The target is the NYN domain-containing protein from Nocardioides cavernae.

Target sequence: MSAAPVVTLDAPEDPVPLPGGPRATAQQHDVIGSVGPITALLWDLDNVTTKWRHLPELVAVLGEFAGPHAPKIAAGRRSTARRWAPLLNECGFETHSGGRSKSGADRQLLVRARQLHRSGVHRFLLASNDGDLARVAKLGELHVVTLDRRHVSQRLVGCASSIVVLRPIPALAHPESAAWTLGDVTPHA

Starting nanobody, numbered sequentially along the chain: QVQLVESGGGLVQAGGSLRLSCAASGSTFSKLALGWYRQAPGKQREVVATSNTAGPTPYADSVKGRFTISRDNDKNTVDLQMNNLKPEDTADYYCRALRLIEFLNLVDYWGQGTQVTVSS

Backbone model:
Amino acid sequence: MSAAPVVTLDAPEDPVPLPGGPRATAQQHDVIGSVGPITALLWDLDNVTTKWRHLPELVAVLGEFAGPHAPKIAAGRRSTARRWAPLLNECGFETHSGGRSKSGADRQLLVRARQLHRSGVHRFLLASNDGDLARVAKLGELHVVTLDRRHVSQRLVGCASSIVVLRPIPALAHPESAAWTLGDVTPHA
Amino acid sequence: QVQLVESGGGLVQAGGSLRLSCAASGSTFSKLALGWYRQAPGKQREVVATSNTAGPTPYADSVKGRFTISRDNDKNTVDLQMNNLKPEDTADYYCRALRLIEFLNLVDYWGQGTQVTVSS
């Protein structure tokens, strides 16, 4: 599966066009009924993160990458969640504190993922390198978003439908590079 | 396909104001997430403010309260009103557009930039 530049309302990955969902019959059957499952974004704030001055851009890019209607769930340790929540709330994220334990944030993401699954969400963007979150793949199609492919746990590599790398812009002499841009997409990890 | 043209840069004294404008063409403007970025010499490009397709507008902490991003869907422009400018705001300012074409296909476009110099 590879990310291909195609129309935003269309079905998913490249080697096997999706015959998913109820059939749309004719044009008046609402082009909006075109395929594309609802995607949710799950963001592990302590794991996939950046320096404070670059955080507004990472928030904006992840939000746009997830799409305008995606549920956006963020979780982190208490201090991280409190610090970032004003910005995240401004961008439509639902922010959760995991308390002081490392696993608390993962637990919050898993709880929300199960709830979203019960509400019909079967496709997840996971911004985390943490293998404990590989269990999200039991709830649907899992796509891992990371800032460094080398940090992605092998458990996630083994179950993700793709791994998407967002790369920060280095200091540039030329304006054509992006600040955070789509990097490598590795289908069928 | 998407073209972005910035204007409004120049030299201004500290405490002054400038208004940058970015005209977008070549795509449906309402589907573009737009933002302003800046890059000072020798530094990494950083976000200043964004105007997402349907969402609120995050600002960098260093400009919050002084800069205002605004979007005009009739003129296909995104503007950055910069007030109370400081020498540390000196940079090349760039307009960026993001569009999610389809799942996992986020495409970005950049303008060529406009220079802002804030003198003491």
């Amino acid at each position: 599966m590879s990310a291909a530049p195609v129309v935003t309302l269309d079905a998913p990955e490249d080697p096997v066009p999706l015959p998913g969902g109820p059939r749309a019959t004719a044009q008046q059957h609402d082009v909006i009924g075109s395929v594309g499952p609802i995607t949710a974004l799950l963001w592990d704030l302590d794991n996939v993160t950046t320096k404070w001055r670059h955080l507004p851009e990472l928030v904006a890019v992840l939000g746009e990458f997830a799409g305008p209607h995606a549920p956006k769930i963020a979780a982190g340790r208490r201090s991280t969640a409190r610090r970032w929540a004003p910005l995240l709330n401004e961008c439509g994220f639902e922010t959760h504190s995991g308390g002081r334990s490392k696993s608390g944030a993962d637990r919050q993401l898993l709880v929300r993922a199960r709830q979203l699954h019960r509400s019909g969400v079967h496709r997840f963007l996971l911004a985390s390198n943490d293998g404990d979150l590989a269990r999200v793949a039991k709830l649907g199609e899992l796509h891992v978003v990371t800032l460094d492919r080398r940090h992605v746990s092998q458990r996630l590599v083994g179950c993700a439908s793709s791994i998407v790398v967002l790369r920060p812009i280095p200091a540039l002499a030329h304006p054509e590079s992006a600040a955070w841009t789509l990097g490598d997409v590795t289908p069928h990890a | 396909q998407v073209q972005l043209v910035e204007s409004g840069g120049g030299l201004v004294q500290a405490g002054g104001s400038l208004r940058l404008s970015c005209a977008a063409s070549g795509s449906t403007f309402s589907k573009l997430a737009l933002g302003w970025y800046r890059q000072a010499p020798g530094k990494q490009r950083e976000v200043v403010a964004t105007s997402n397709t349907a969402g609120p507008t995050p600002y960098a902490d260093s400009v919050k309260g002084r800069f205002t991003i605004s979007r005009d869907n009739d003129k296909n422009t995104v503007d950055l009103q910069m007030n109370n400018l400081k020498p540390e705001d000196t940079a090349d300012y760039y307009c960026r557009a993001l569009r999610l074409i389809e799942f996992l296909n986020l495409v970005d476009y950049w303008g060529q930039g406009t220079q802002v110099t804030v003198s003491s």

All structures and outcomes here are computed predictions, and none has been tested experimentally.

## Mutant 1: Leu106Ala

Predicted affinity after Leu106Ala stands above that of the starting design. The CDR3 leucine lies against target Glu64 and Phe65, whereas alanine only grazes Phe65 and Leu182. The pose shifts, and binder Tyr37, Asn52 and Ala54 gain hydrogen bonds to target Glu57, Ala60 and Glu64 respectively, while binder Pro56 loosens from target Glu90 and Cys91. The benefit probably comes from this reseating. The mutant becomes the incumbent, the best design so far and the base for further swaps.

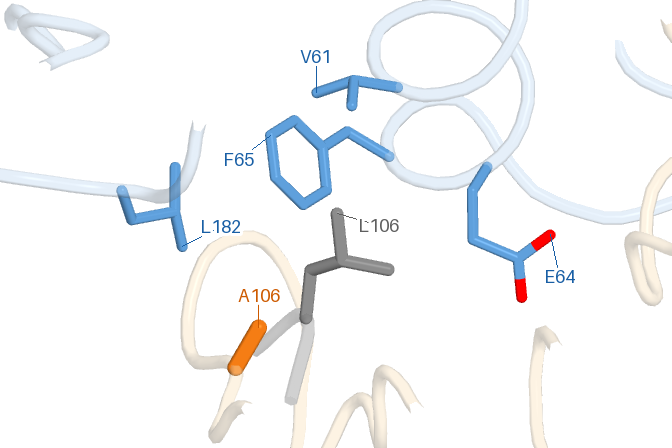
Leu106Ala near target Glu64, Phe65 and Leu182, with the old side chain gray, the new one orange and target residues blue. These views use one predicted model apiece and draw its polar contacts as dashes; the text counts only contacts that most of the models share.

## Mutant 2: Leu104Trp

The Leu104Trp variant looks like a far worse binder than the incumbent in the prediction. In CDR3, Leu104 nestles among target Leu125, His143 and Val164. With tryptophan no reliable pose emerges, perhaps because the rigid indole is too large for that patch.

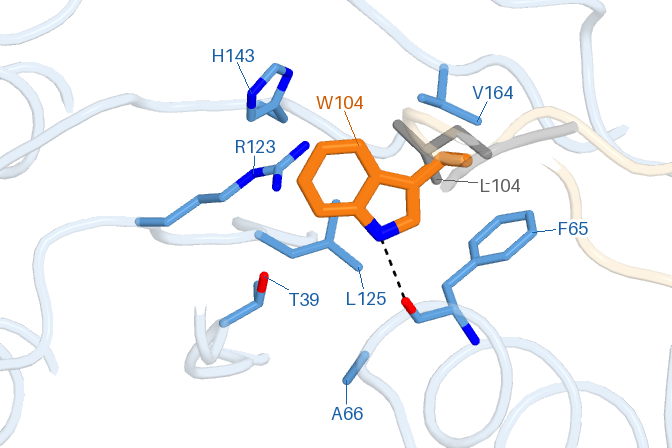
Leu104Trp beside target Leu125, His143 and Val164.

## Mutant 3: CDR2 and CDR3

The predicted effect of Thr53Ser, Pro58Ala, Leu100Arg and Asp108Leu together is unfavorable for binding. Serine keeps threonine's hydrogen bonds to target Glu64, but alanine thins the packing on target Pro56, Val59, Leu87 and Cys91. Arginine trades packing on target Glu64 and Phe65 for a hydrogen bond to the Phe65 backbone, and brings its positive charge close to target Arg123. Leu108 touches target Thr181 without aspartate's hydrogen bond. The pose also moves, and no single swap can be blamed.

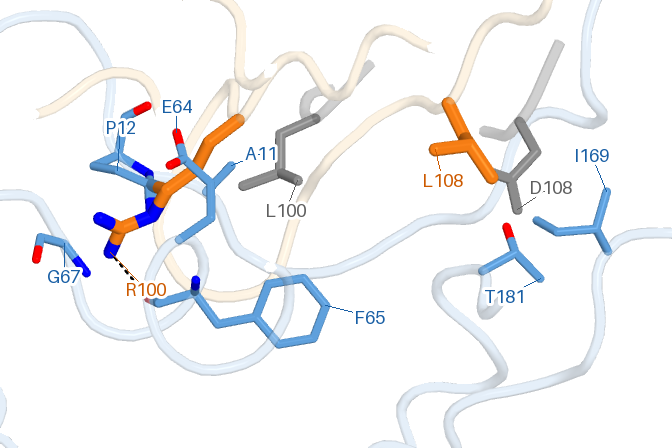
Leu100Arg and Asp108Leu with target Glu64, Phe65 and Thr181.

## Mutant 4: Tyr59Phe

Against the target, Tyr59Phe is predicted to make for a worse binder. Either ring at this CDR2 position only brushes target Pro56. Binder Asn52 loses its packing on target Glu64, but the contacts at position 59 do not explain the drop.

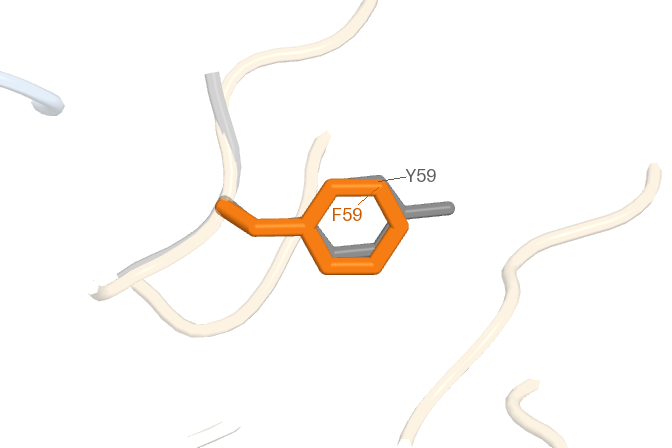
Tyr59Phe, with no target residue close enough to draw.

## Mutant 5: Pro56Ser

Under Pro56Ser, modelled binding is far worse. This CDR2 proline makes only glancing contact with target Glu90 and Cys91, yet the serine mutant has no dependable pose. Proline restricts the backbone and may hold the loop in shape in this particular sequence.

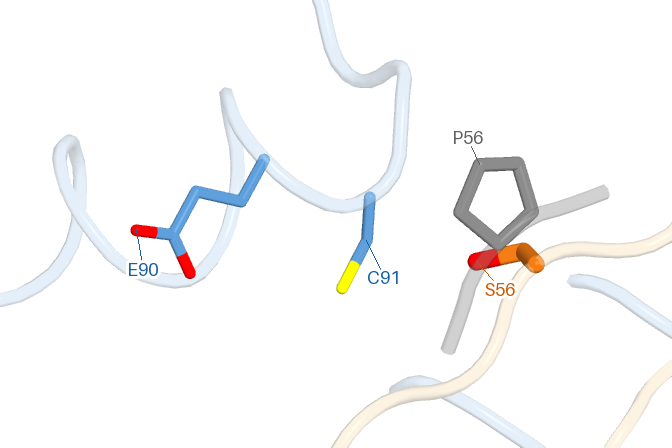
Pro56Ser overlaid on the incumbent's pose, near target Glu90 and Cys91.

## Mutant 6: All three CDRs

Consider Ala33Val, Pro56Arg, Leu98Val and Asp108Gly, which together greatly worsen predicted binding. In the incumbent, Ala33 meets target Glu64, Pro56 skims Glu90 and Cys91, Leu98 rests on Phe65, and Asp108 hydrogen-bonds to Thr181. Valine shortens the reach of position 98 and glycine removes a bonding side chain, but without a credible pose the cause stays open.

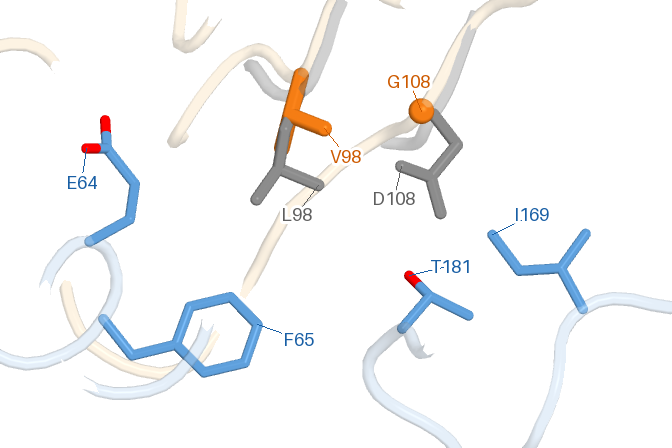
Asp108Gly and Leu98Val overlaid on the incumbent's pose, with target Glu64, Phe65, Ile169 and Thr181.

## Mutant 7: CDR2 and CDR3

Computed affinity after Thr53Tyr, Leu104Ser, Asn105Tyr and Asp108Asn stands far below the incumbent's, and the pose is uncertain. Tyrosine could disrupt Thr53's hydrogen bonds to target Glu64, and serine is small and polar for the patch around target Leu125 and Val164. The other swaps alter a faint contact with target Leu182 and the hydrogen bond to Thr181. Their separate effects are unknown.

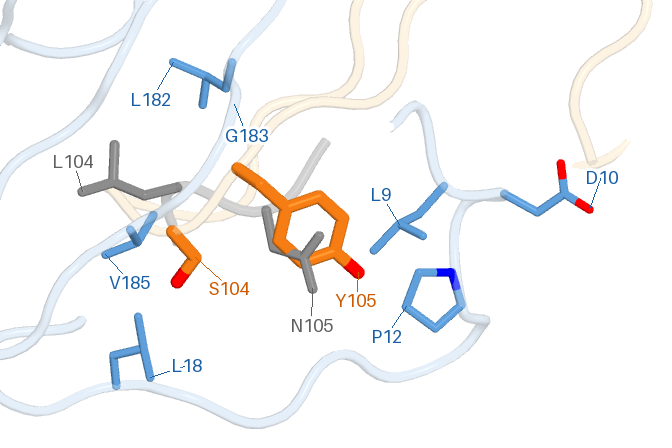
Leu104Ser and Asn105Tyr with target Leu9, Pro12, Leu182 and Val185.

## Mutant 8: CDR2 and Arg96

The variant with Asn52Lys, Thr53Asn, Ala54Thr and Arg96Asn looks like a much weaker binder in the model, which cannot place it convincingly. All three original CDR2 residues hydrogen-bond to target Glu64. In CDR3, Arg96 forms a salt bridge with target Glu57 and bonds to the Trp180 backbone. Neutral asparagine cannot keep that charge pair, so both polar anchors may be disturbed at once.

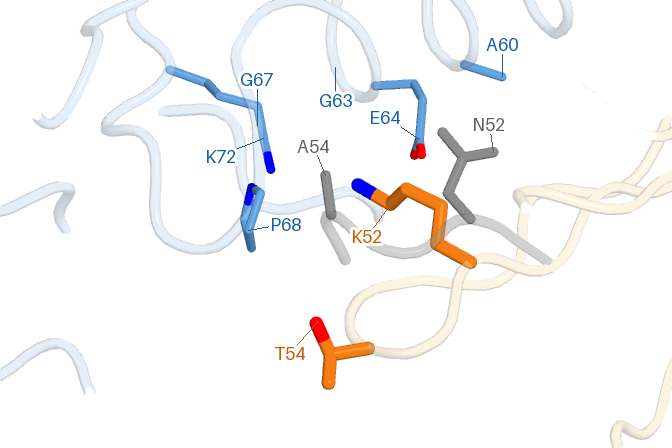
Asn52Lys and Ala54Thr overlaid on the incumbent's pose, near target Ala60, Glu64 and Lys72.

## Mutant 9: All three CDRs

The expected effect of Ala33Lys, Thr57Ile, Pro58Val and Phe103Met is strongly unfavorable for binding. The original residues pack, in order, against target Glu64, Ala60, the patch around Pro56 and Cys91, and the cluster of Thr39, Arg123 and His143. No trustworthy pose remains. Lysine may crowd a site that fits alanine, and methionine lacks phenylalanine's flat face, though neither idea is tested alone.

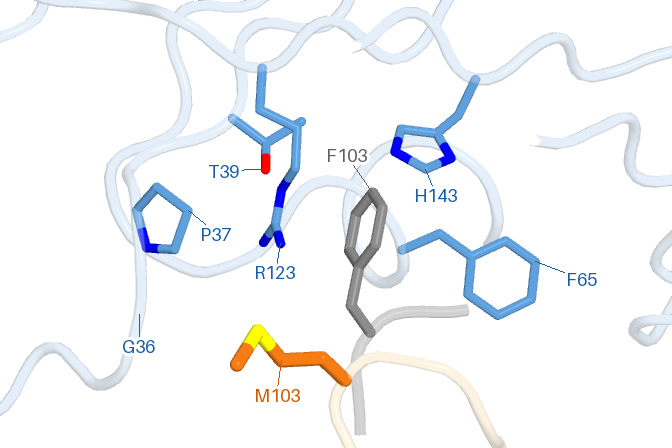
Phe103Met overlaid on the incumbent's pose, with target Thr39, Arg123 and His143.

## Mutant 10: CDR2 and Arg96

Against the target, Asn52Phe, Ala54Asn, Pro58Met and Arg96Tyr make for a far worse predicted binder, with no settled pose. Larger side chains replace the CDR2 residues facing target Ala60, Glu64, Gly67 and Cys91, and tyrosine removes the charge paired with target Glu57. Crowding, the lost salt bridge or both could be responsible.

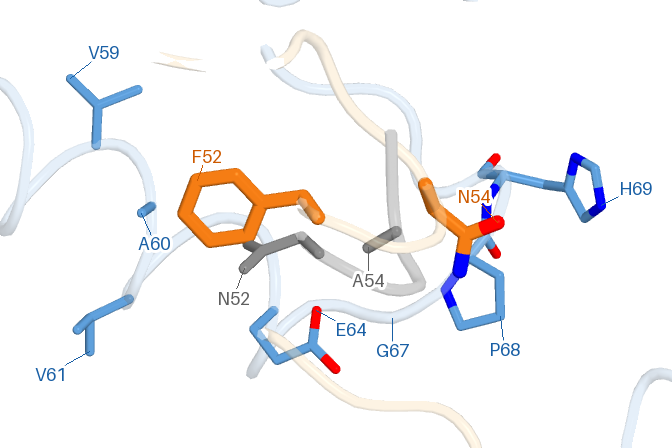
Ala54Asn and Asn52Phe overlaid on the incumbent's pose, near target Ala60, Glu64 and Gly67.

## Mutant 11: CDR2 and Leu100

Under Thr50Val, Asn52Leu, Pro56Ser and Leu100Ile, predicted binding is better. Valine keeps the contact with target Ala60, and isoleucine those with Glu64 and Phe65. Leu52 gives up asparagine's hydrogen bonds and packs across target Ala60, Glu64 and Cys91, which suggests that this helix face accepts nonpolar cover. In a shifted pose, Ser56 bonds to the target's Glu90 backbone and leans on Cys91. That swap fares badly alone in mutant 5, so its effect evidently depends on its companions. All four swaps pass into the new incumbent.

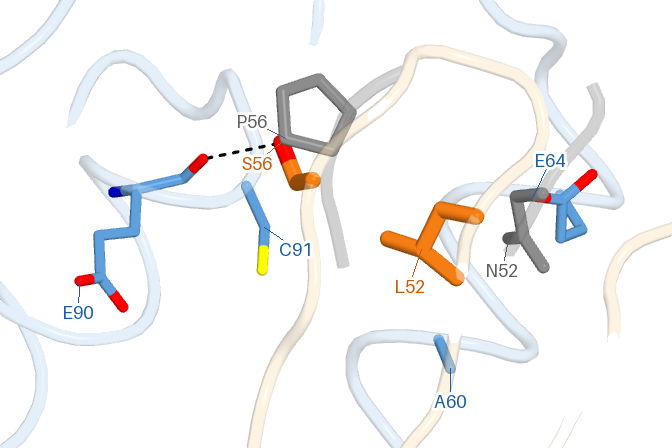
Asn52Leu and Pro56Ser with target Ala60, Glu64, Glu90 and Cys91.

## Mutant 12: Phe103Arg

Consider Phe103Arg, which sharply worsens modelled binding. The CDR3 ring lies against target Arg123 and His143, while arginine finds no lasting contact, plausibly because Arg123 repels it. Binder Leu104 also trades target Val164 for Phe65, and binder Ala106 loses its hold on Phe65.

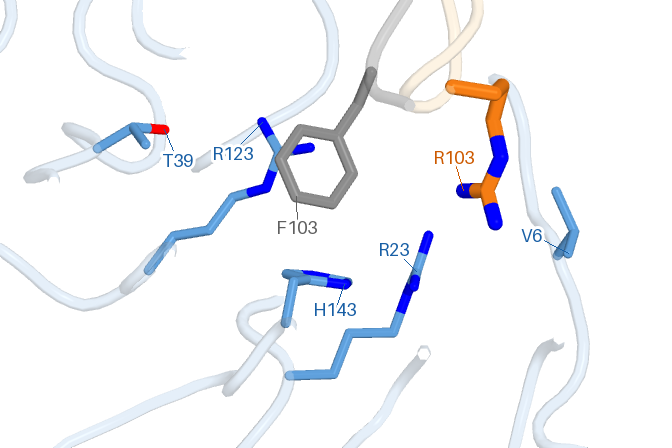
Phe103Arg near target Thr39, Arg123 and His143.

## Mutant 13: Asp108His

Predicted affinity after Asp108His stands about level with the incumbent's. This CDR3 aspartate now touches target Ile169, while histidine just reaches Trp180 in a shifted pose. Neither seems to engage this stretch firmly, and the swap is not kept.

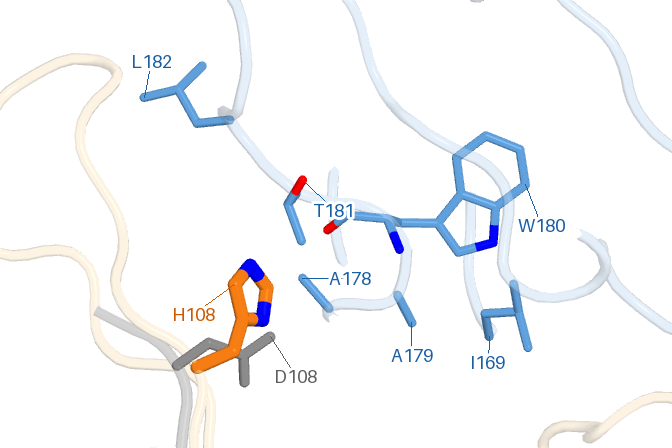
Asp108His beside target Ile169, Trp180 and Thr181.

## Mutant 14: CDR2 and CDR3

The variant with Leu52Phe, Pro58Ala, Ile100Arg and Phe103Pro looks like a far poorer binder in the prediction, and its pose is unresolved. The swaps alter packing on target Ala60, Glu64, Phe65, Cys91, Arg123 and His143. Pro58Ala and arginine at 100 recur from mutant 3, and proline may distort CDR3 as well as removing its aromatic ring, but the blame cannot be divided.

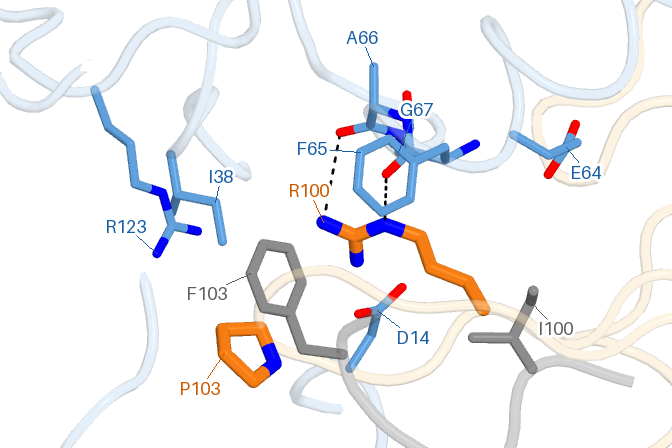
Ile100Arg and Phe103Pro with target Glu64, Phe65 and Arg123.

## Mutant 15: All three CDRs

The computed effect of Leu34Val, Ser56Phe, Arg99Glu and Asp108Tyr is favorable for binding. Binder positions 34 and 99 make no persistent target contact before or after. Phe56 gives up serine's hydrogen bond and covers target Cys91 and Gly92. Tyr108 spreads over target Ile169, Trp180 and Thr181 and bonds to the Trp180 backbone, which binder Arg96 releases. The broader aromatic packing is a likely explanation, though no swap is isolated. This becomes the incumbent.

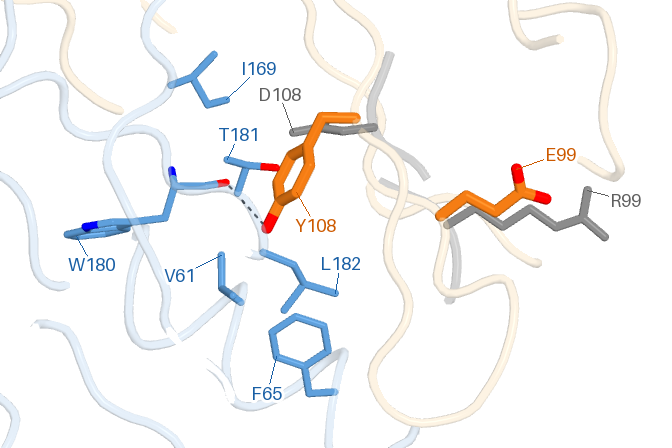
Asp108Tyr and Arg99Glu with target Phe65, Ile169, Trp180 and Thr181.

## Mutant 16: Ala106Leu

Against the target, Ala106Leu makes for an essentially unchanged binder in the model. Leucine keeps target Phe65 but loses Leu182, the pose moves, and binder Tyr108 lets go of target Trp180. The advantage of alanine in mutant 1 therefore appears to depend on context. Alanine stays.

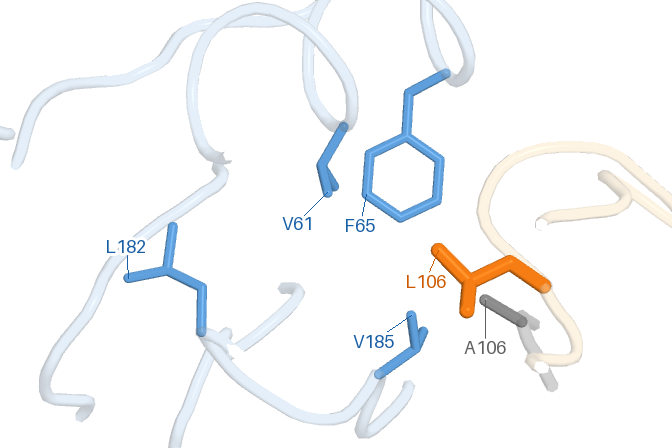
Ala106Leu near target Val61, Phe65 and Leu182.

## Mutant 17: Tyr59Val

Under Tyr59Val, predicted binding is largely unaffected. Both CDR2 residues only skirt target Pro56 and Leu87. Since valine also lacks a hydroxyl, mutant 4 does not establish a general need for one. Tyrosine is retained.

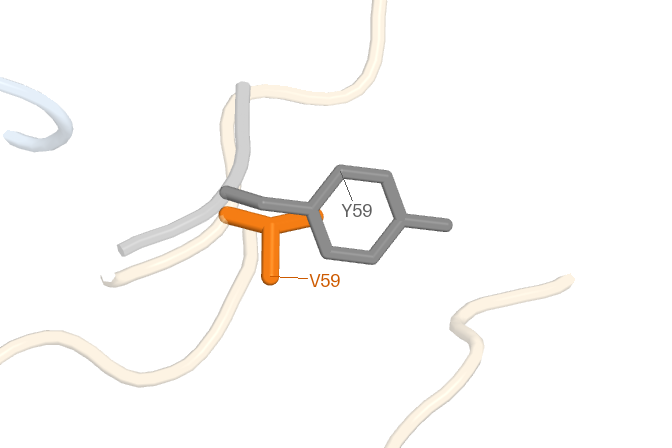
Tyr59Val, with no target residue near enough to show.

## Mutant 18: Phe56Tyr

Consider Phe56Tyr, which leaves expected binding about where it is. Both CDR2 rings cover target Cys91 and Gly92, and the added hydroxyl gains no hydrogen bond to the target. The incumbent keeps phenylalanine.

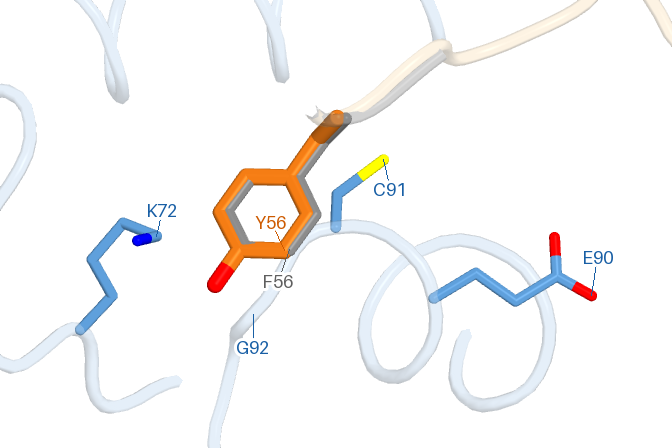
Phe56Tyr beside target Glu90, Cys91 and Gly92.

## The resulting design

Mutant 15 is the best overall, with a confidently modelled interface and far better predicted binding than the start. It carries Leu34Val, Thr50Val, Asn52Leu, Pro56Phe, Arg99Glu, Leu100Ile, Leu106Ala and Asp108Tyr.

Final sequence: QVQLVESGGGLVQAGGSLRLSCAASGSTFSKLAVGWYRQAPGKQREVVAVSLTAGFTPYADSVKGRFTISRDNDKNTVDLQMNNLKPEDTADYYCRALEIIEFLNAVYYWGQGTQVTVSS

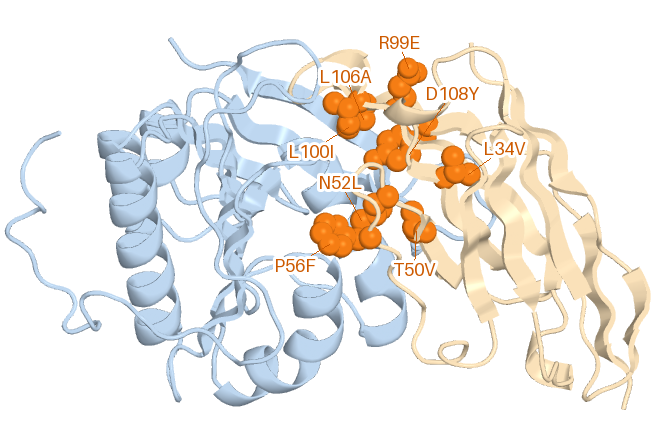
The final complex, with the target pale blue, the binder pale orange and side chains that differ from the start as orange spheres.

## What this target wants

The predictions favor nonpolar cover of the target helix running from Pro56 to Phe65, supplied by binder Val47, Val50, Leu52, Pro58, Leu98 and Ile100, with small residues at 33 and 106. Polar anchors accompany it: binder Arg96 and Tyr37 engage target Glu57, and binder Thr53 bonds to target Glu64. These anchors persist in the best design but are never changed alone.

Beside the helix, the predictions favor an aromatic at binder 103 against target Arg123 and His143, and leucine at 104 against Leu125 and Val164. The best design also uses tyrosine at 108 over target Ile169 and Trp180, and a ring at 56 over Cys91 and Gly92, where phenylalanine and tyrosine serve about equally.

The clearest things to avoid are tryptophan at binder 104 and arginine at 103. Arginine at 100, also near target Arg123, and any replacement of binder Pro58 are suspect, though only from combined swaps. Results at binder 56, 59 and 106 vary with the swap or its background, so they need rechecking whenever the surrounding sequence changes.